# Fitting a helical minibinder to the sheet of a bacterial gliding motility-associated protein

An exposed β-sheet poses a mixed chemical problem. Its nonpolar side chains lie among charged groups and backbone atoms that are well solvated by water, so a partner must cover the former without stranding the latter. Here the sheet and its neighbouring loops belong to a bacterial gliding motility-associated C-terminal domain-containing protein, and the partner is a helical minibinder of 90 residues. All structures and outcomes described are a model's predictions, not laboratory measurements.

Target sequence: MKVYKGPDIFVPNAFTPNNDGRNDVLKAIPVGIKVFKYFVIYNRYGEKIFHSTNPSQGWNGNLNGRLQPNGVFVWYAEGEDVNGKLITRKGTVLLLQ

Starting binder: DNLALLKEAVLVFLFFARMGATEEEVKRFAKNVDIAEKVVKKQKNASSKEIRLFRRFKKLVREFAKGLRKGNSEEALEKLKDFFEELESQ

The two are predicted to dock like this:
């Protein structure tokens, strides 16, 4: 039995954008979020390489038409719960080919 | 290139730590390092030196998390910076 820990935004630790139909797209997974505000990804240089305000959209590992090599990226995500409380999360993700 | 991946991971971690990473977030990063280590270990030509470097990094990340919990992470951060410089010299 899982214990609900309140509103949150989850992002997987790793994804494999190799077009095998599994973990090909990195998405933020909101739980208890009424208003999803953004999901953004930065590379090792601090450049924003992905931005979305739609939780159904995710990053497929491409930048300027080129699939990125194995690497580590920083993400941020933010939304509001049903009470209007701001929920902000950040973390890192491993891209594996 | 496993060493290139490790260098990138250390650089990203230092950036992530500078942004004010929490203990929980740092522990999750340690899991990313563990995943990367497992990928390297499955390679047929995997270097034991490379595997040990990933393990050293993972240990340092865990020390940083412990430092955050105890309110003193500066020593671990300096060790991480030294580790990055060591990697760059190779």
């Amino acid at each position: 039995m899982k214990v609900y820990k309140g509103p949150d935004i989850f992002v997987p630790n790793a994804f494999t954008p190799n077009n095998d139909g599994r973990n090909d797209v990195l998405k933020a997974i909101p739980v208890g979020i009424k208003v999803f505000k953004y999901f953004v990804i930065y590379n090792r240089y601090g450049e924003k390489i992905f931005h979305s305000t739609n939780p159904s959209q995710g990053w497929n590992g491409n930048l300027n038409g080129r699939l990125q090599p194995n690497g580590v990226f920083v993400w941020y995500a933010e939304g509001e719960d049903v009470n209007g409380k701001l929920i902000t999360r950040k973390g890192t993700v491993l891209l594996l080919q | 290139d496993n060493l290139a991946l490790l260098k990138e991971a250390v650089l990203v971690f230092l950036f992530f730590a500078r942004m004010g990473a929490t203990e929980e977030e740092v522990k999750r990063f340690a899991k990313n390092v563990d995943i990367a280590e497992k990928v390297v270990k499955k390679q047929k030509n995997a270097s034991s030196k490379e595997i040990r470097l990933f393990r050293r990094f993972k240990k340092l990340v865990r020390e940083f998390a412990k430092g955050l919990r105890k309110g003193n992470s500066e020593e671990a951060l300096e060790k991480l910076k030294d580790f990055f410089e060591e990697l760059e010299s190779q």

At the outset, binder helix 1 lays L5, E8, V12, F15, F16 and M19 across a surface that includes target R44, V72, V74 and Y76. Helix 2 brings E25, F29, N32, I35 and V39 along the target stretch from K90 to L96, while binder R28 reaches the loop around target N13. Each step is made on the parent sequence, meaning the best design so far, and is compared with it.

## Step 1: V12L

V12L, in helix 1, makes the design far less likely to bind, by the model. The parent's valine sits against target R44 and V72, whereas the leucine variant cannot be placed reliably on the target. Both side chains are nonpolar, so the probable difficulty is steric: leucine reaches farther and may hold the helix off the sheet.

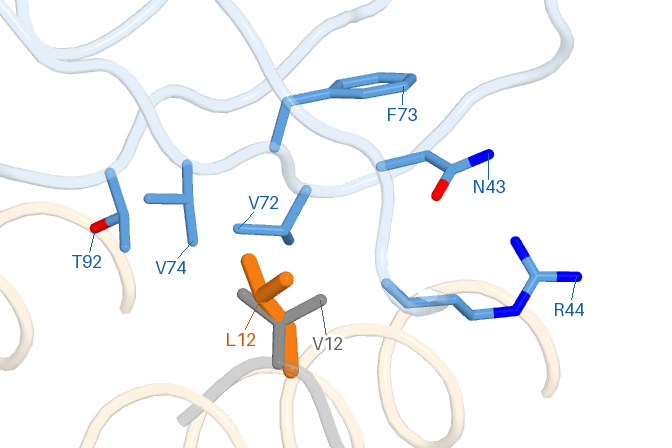
V12L, with the old side chain gray, the new one orange, and target residues including R44, V72, V74 and T92 blue. Only one of the repeated predictions is pictured each time, with dashes for its possible hydrogen bonds; a bond that most other predictions lack is treated as absent in the text.

## Step 2: F29H

With F29H in helix 2, the model finds binding less likely. Phenylalanine rests on target T92. Histidine keeps that contact and adds a hydrogen bond to it, and binder N32 gains contact with target N13. The new bond may fail to repay the cost of taking a polar ring out of water, and F29 stays.

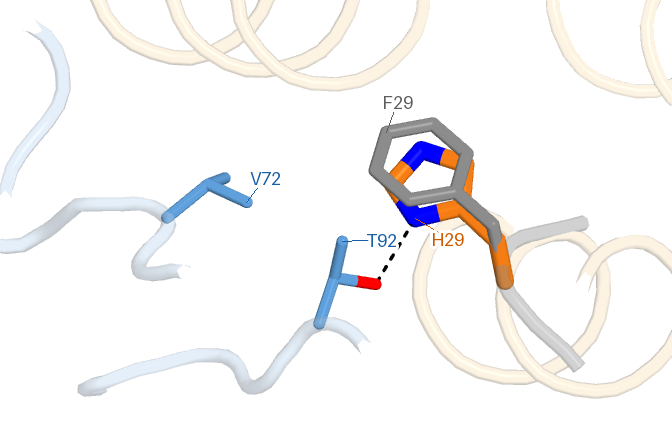
F29H beside target V72 and T92.

## Step 3: E25S

Changing E25 to serine in helix 2 sharply lowers the predicted likelihood of binding. The glutamate lies along target K90 and forms a salt bridge with it; with serine, no dependable complex emerges. Serine has neither the charge nor the reach of glutamate, which suggests that this pairing helps to locate the helix.

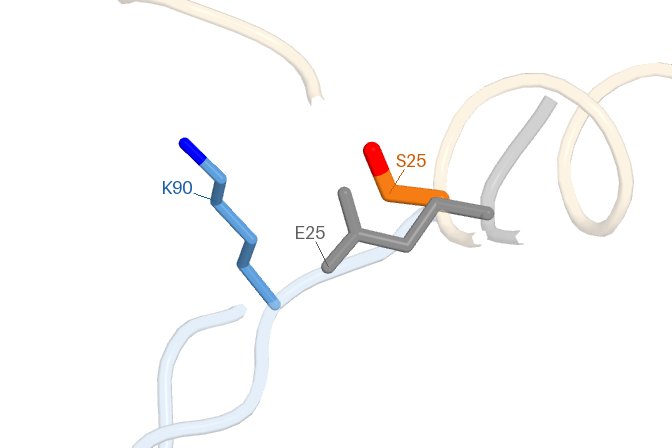
E25S with target K90.

## Step 4: L5R, A9E and M19I

Together, L5R, A9E and M19I leave the design much less likely to bind, by the model. In the parent's helix 1, L5 meets target N70 and G71, A9 grazes target V72, and M19 lies against target Y76. The variant's placement is uncertain. New charges near nonpolar surface could be responsible, as could the branching of isoleucine, but their effects cannot be separated.

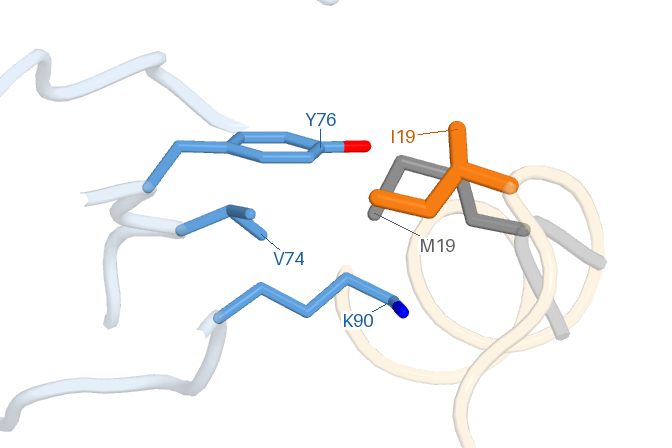
M19I among target V74, Y76 and K90.

## Step 5: F16H

The model rates F16H, in helix 1, far less likely to bind. Phenylalanine covers target K90, G91 and T92, where the glycine's lack of a side chain plausibly lets a flat ring approach the strand closely. The histidine variant finds no convincing position. Its ring is also flat, but probably too small or too polar for this patch.

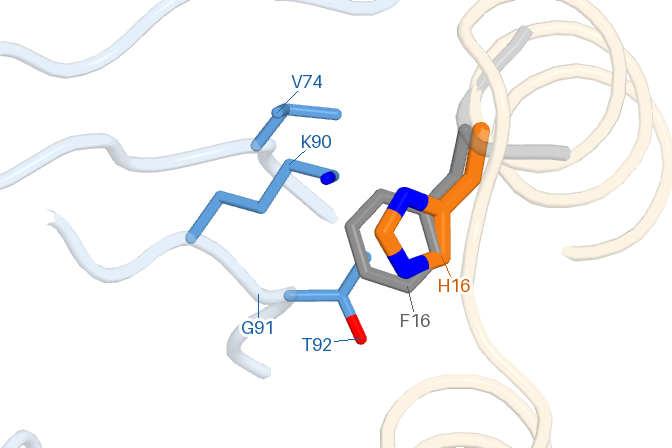
F16H with target V74, K90, G91 and T92.

## Step 6: F16K

F16K, at the same position, also brings a large fall in the modelled chance of binding. The ring over target G91 is gone, and the complex is no longer well defined. Lysine would put a flexible, positive chain near target K90. Together with the histidine result, this suggests a need for broad nonpolar cover.

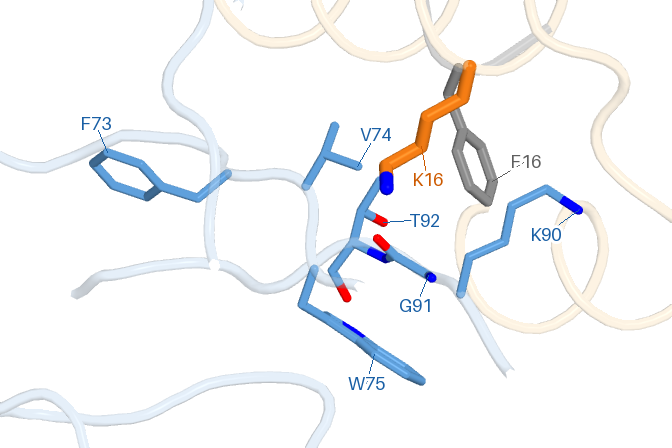
F16K, laid onto the parent's pose, near target V74, K90, G91 and T92.

## Step 7: L11V, E25Y and N32F

A design combining L11V, E25Y and N32F is far less likely to bind, according to the model. In the parent, L11 only brushes target R44, E25 pairs with target K90, and N32 hydrogen-bonds to target T92, including its backbone. The variant has no trustworthy arrangement. Losing the salt bridge might suffice, given step 3, though phenylalanine also removes the polar group at position 32.

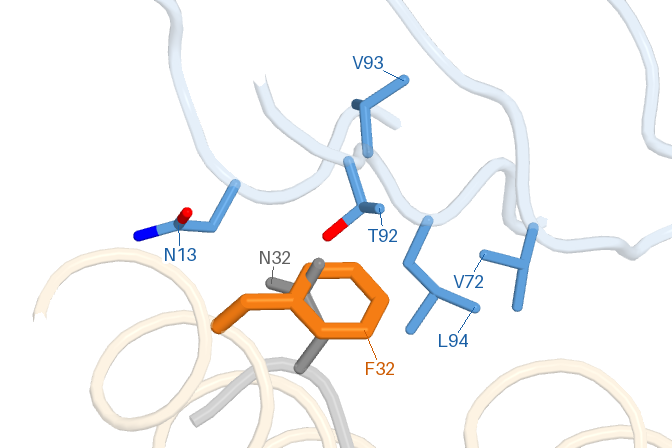
N32F amid target N13, T92, V93 and L94.

## Step 8: M19L

M19L, in helix 1, makes the design more likely to bind, by the model. Leucine keeps methionine's contact with target Y76, while binder F15 gains target G46 and binder F16 gains target V74. The more compact, less flexible side chain may let the neighbouring rings settle more closely onto the target. M19L enters the parent sequence.

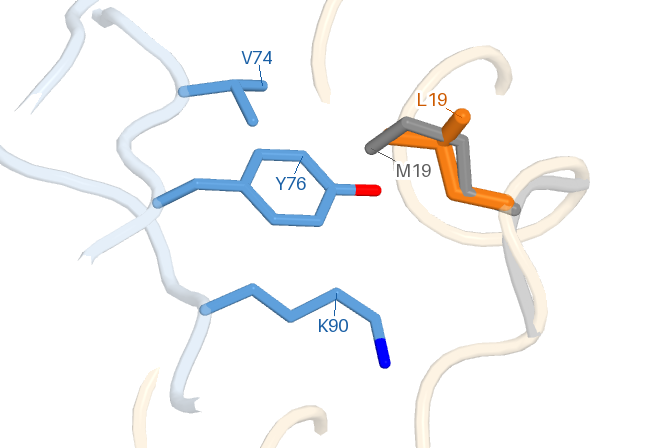
M19L among target V74, Y76 and K90.

## Step 9: E8K, L19A and N32R

Predicted binding becomes much less likely with E8K, L19A and N32R. In the parent, E8 forms a salt bridge with target R44 and a hydrogen bond to the backbone of target V72, L19 meets target Y76, and N32 bonds to target T92. The model cannot settle the variant on the site. Repulsion from R44, lost nonpolar cover and crowding by the new arginine are all plausible, and none is isolated.

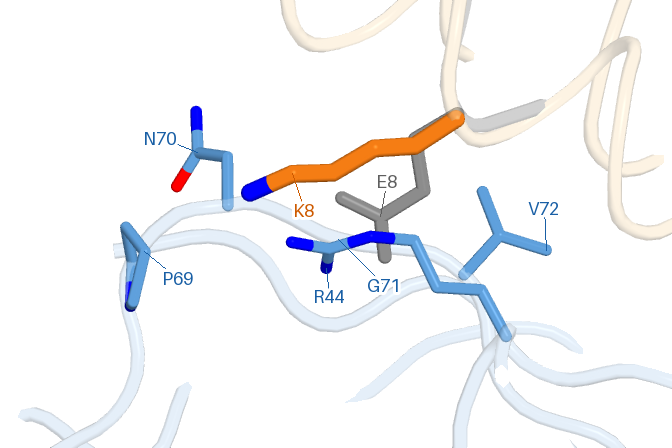
E8K, laid onto the parent's pose, near target R44, G71 and V72.

## Step 10: A9T, A21V and I35M

The combination of A9T, A21V and I35M raises the modelled likelihood of binding. In helix 1, T9 makes a real contact with target V72, which alanine only grazes. In helix 2, M35 retains isoleucine's contact with target L94 and also reaches target A14. Loop position 21 remains at the fringe of target K90.

Elsewhere, binder L11, F15 and L19 gain target Y45, Y42 and K90, respectively. Binder L5 and E8 withdraw from target G71, and E8 loses its bond to the V72 backbone. Wider coverage seems to outweigh these losses, although no single change can take the credit. All three are carried forward.

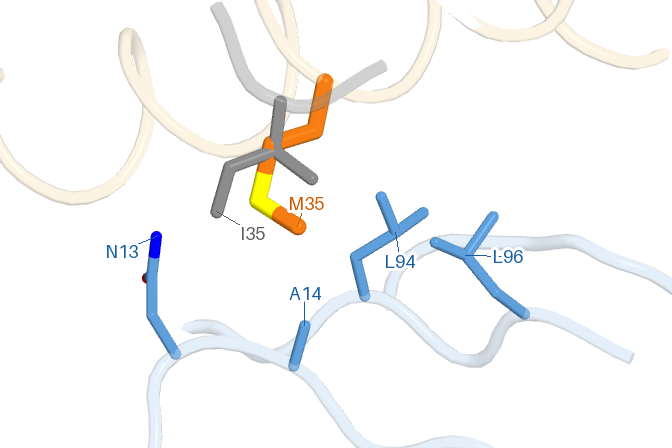
I35M with target N13, A14, L94 and L96.

## Step 11: E8N

With E8N in helix 1, the design is more likely to bind, by the model. Glutamate forms a salt bridge with target R44. Asparagine gives up that bridge, stays against the arginine, and restores the hydrogen bond to the backbone of target V72. A neutral amide can both donate and accept, and costs less to desolvate than a carboxylate, which may explain the preference. N8 joins the parent sequence.

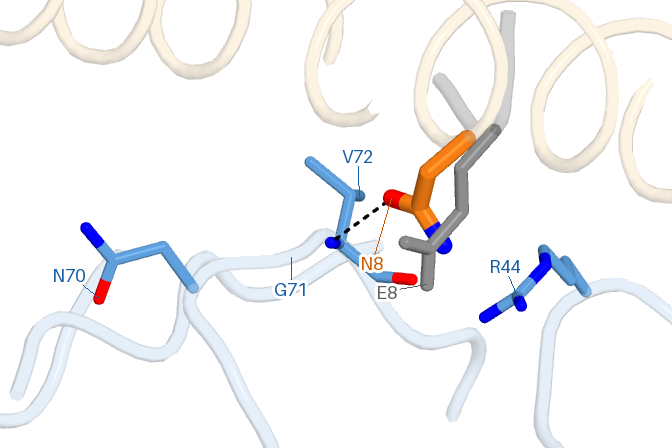
E8N beside target R44, N70, G71 and V72.

## Step 12: L5M, N32P and K49R

L5M, N32P and K49R together reduce the predicted chance of binding. Position 5 still meets target N70, and position 49, in helix 3, has no lasting target contact in either form. In this parent, N32 hydrogen-bonds to target N13 and T92 and lies against T92, V93 and L94; proline merely skims them.

Binder R28 also loses its bond to target V11, and F29 leaves target V72, although binder V21 and K31 gain target K90 and N13, respectively. Proline, which lacks the amide side chain and tends to disturb helices, is the likeliest cause, but it is not tested alone.

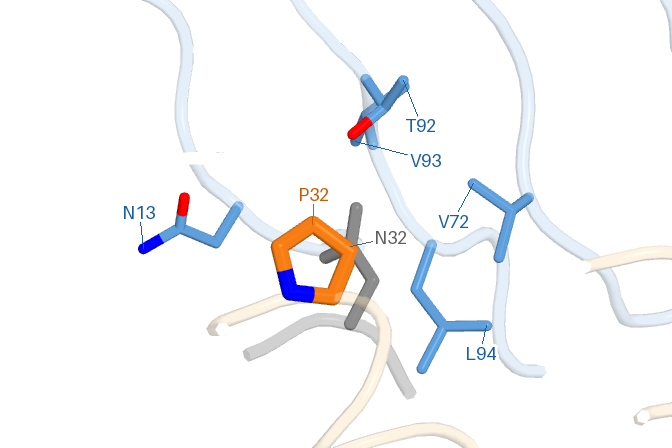
N32P amid target N13, T92, V93 and L94.

## Step 13: L11G

L11G, in helix 1, leaves the design about as likely to bind as its parent, by the model. Leucine touches target R44 and Y45, whereas glycine scarcely reaches R44. The backbone of binder K7 gains a hydrogen bond to that arginine, while N8 loses contact with it and N32 loses a bond to target N13. The leucine's contacts appear dispensable or compensated. With no gain, the parent keeps L11.

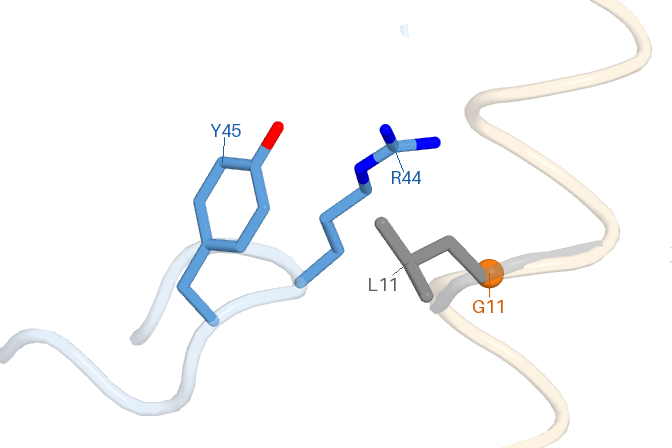
L11G next to target R44 and Y45.

## Step 14: L11G, V12A and G67A

The modelled likelihood of binding hardly moves with L11G, V12A and G67A. G11 again gives up target Y45, but A12 still meets target R44 and V72. Position 67, in helix 3, has no regular partner on the target, and binder N32 loses contact with target V93. Set beside step 1, this suggests that position 12 tolerates shrinking better than growing. The parent is retained.

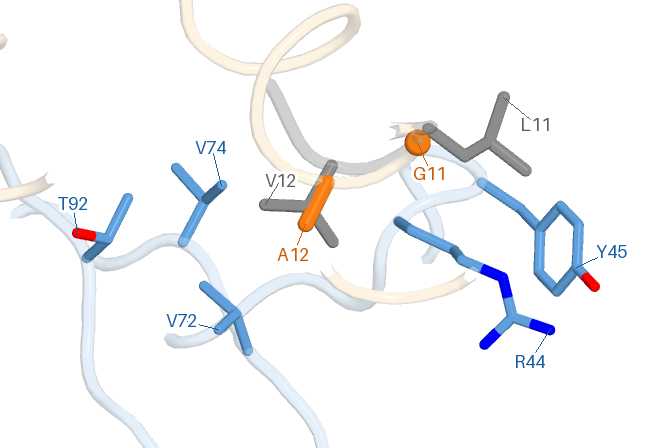
V12A and L11G with target R44, Y45, V72 and V74.

## Step 15: L5M, L11G and A76G

By the model, L5M, L11G and A76G make binding less likely. M5 exchanges leucine's contact with target N70 for glancing approaches to N70, L94 and L96. The shifts around target R44 resemble those of step 13, and position 76, in helix 4, makes no stable target contact. Since L11G alone is neutral, the cost may come from looser contact at position 5, a helix weakened by G76, or the combination.

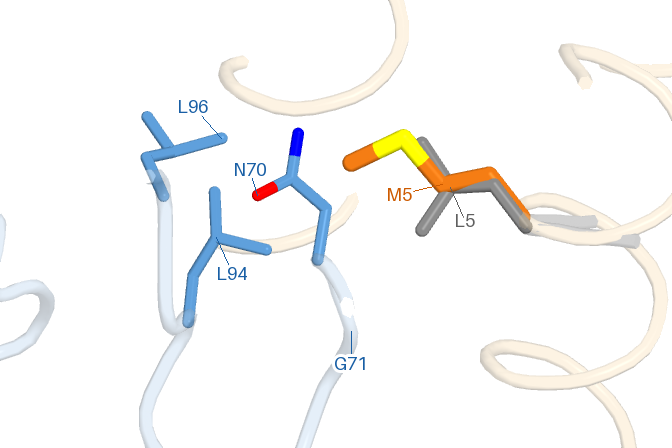
L5M with target N70, G71, L94 and L96.

## Step 16: L11G, V12A and R28N

Combining L11G, V12A and R28N makes no clear difference to the predicted chance of binding. G11 hardly reaches target R44, and A12 keeps only target V72. In helix 2, R28 hydrogen-bonds to the backbone of target V11, P12 and T92, whereas N28 holds no consistent contact. Binder N32 also loses a bond to target N13. The contacts do not explain why so much can be lost at so little cost. The parent stands.

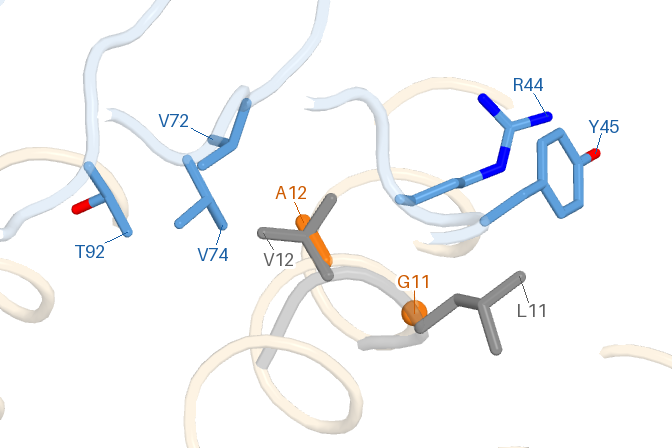
V12A and L11G near target R44, Y45, V72 and T92.

## Step 17: F29H

F29H, made on the current parent, is far less likely to bind, by the model. Phenylalanine now spans target V72 and T92; histidine keeps only T92, to which it hydrogen-bonds. Binder N32 gains a bond to the T92 backbone but loses its bonds to target N13, and R28 loses its bond to target V11. The penalty is greater than in step 2, perhaps because the ring now has more nonpolar contact to lose.

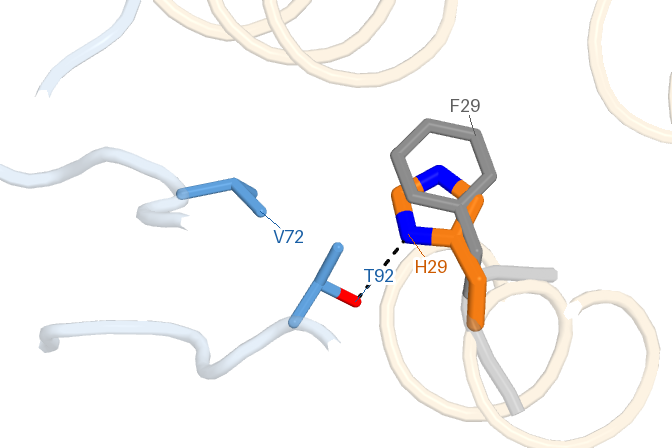
F29H with target V72 and T92.

## The resulting design

The best design is the parent sequence from step 11, carrying E8N, A9T, M19L, A21V and I35M. By the model, it is far more likely to bind than the starting binder, and its interface is predicted with confidence.

Final binder: DNLALLKNTVLVFLFFARLGVTEEEVKRFAKNVDMAEKVVKKQKNASSKEIRLFRRFKKLVREFAKGLRKGNSEEALEKLKDFFEELESQ

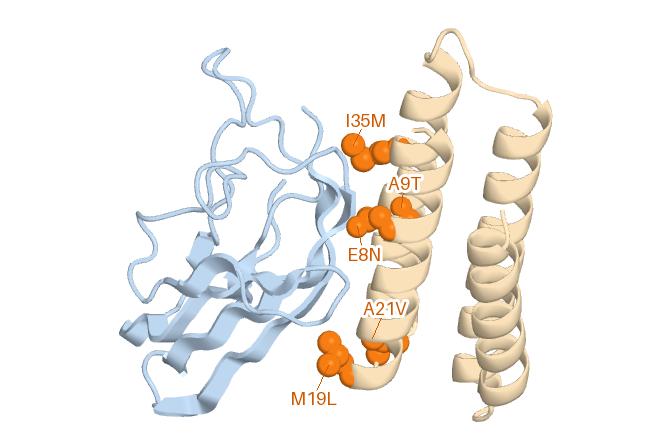
The whole final complex, with the target pale blue, the binder pale orange, and side chains that differ from the start as orange spheres.

## What this target wants from a binder

The predictions favor a nonpolar centre: binder F16 over target V74 and G91, F29 across target V72 and T92, and leucine at position 19 against target Y76. Binder F15 adds to this cover but is never varied. Position 12, facing target V72, suits a small side chain such as valine or alanine. T9 and M35 extend the contact surface, though they are supported only as a set with V21.

Around that centre, the model prefers well-placed polar groups. Glutamate at position 25 pairs with target K90, while at position 8 an asparagine bonded to the target backbone does better than a salt-bridging glutamate. N32, linking target N13 and T92, looks worth keeping, although it is only replaced alongside other changes. Binder L11 and R28 appear more negotiable than their contacts imply.

The predictions argue against leucine at position 12, histidine or lysine at 16, histidine at 29, and removal of the acid at 25. At position 29 in particular, they favor keeping nonpolar cover over trading it for an extra hydrogen bond.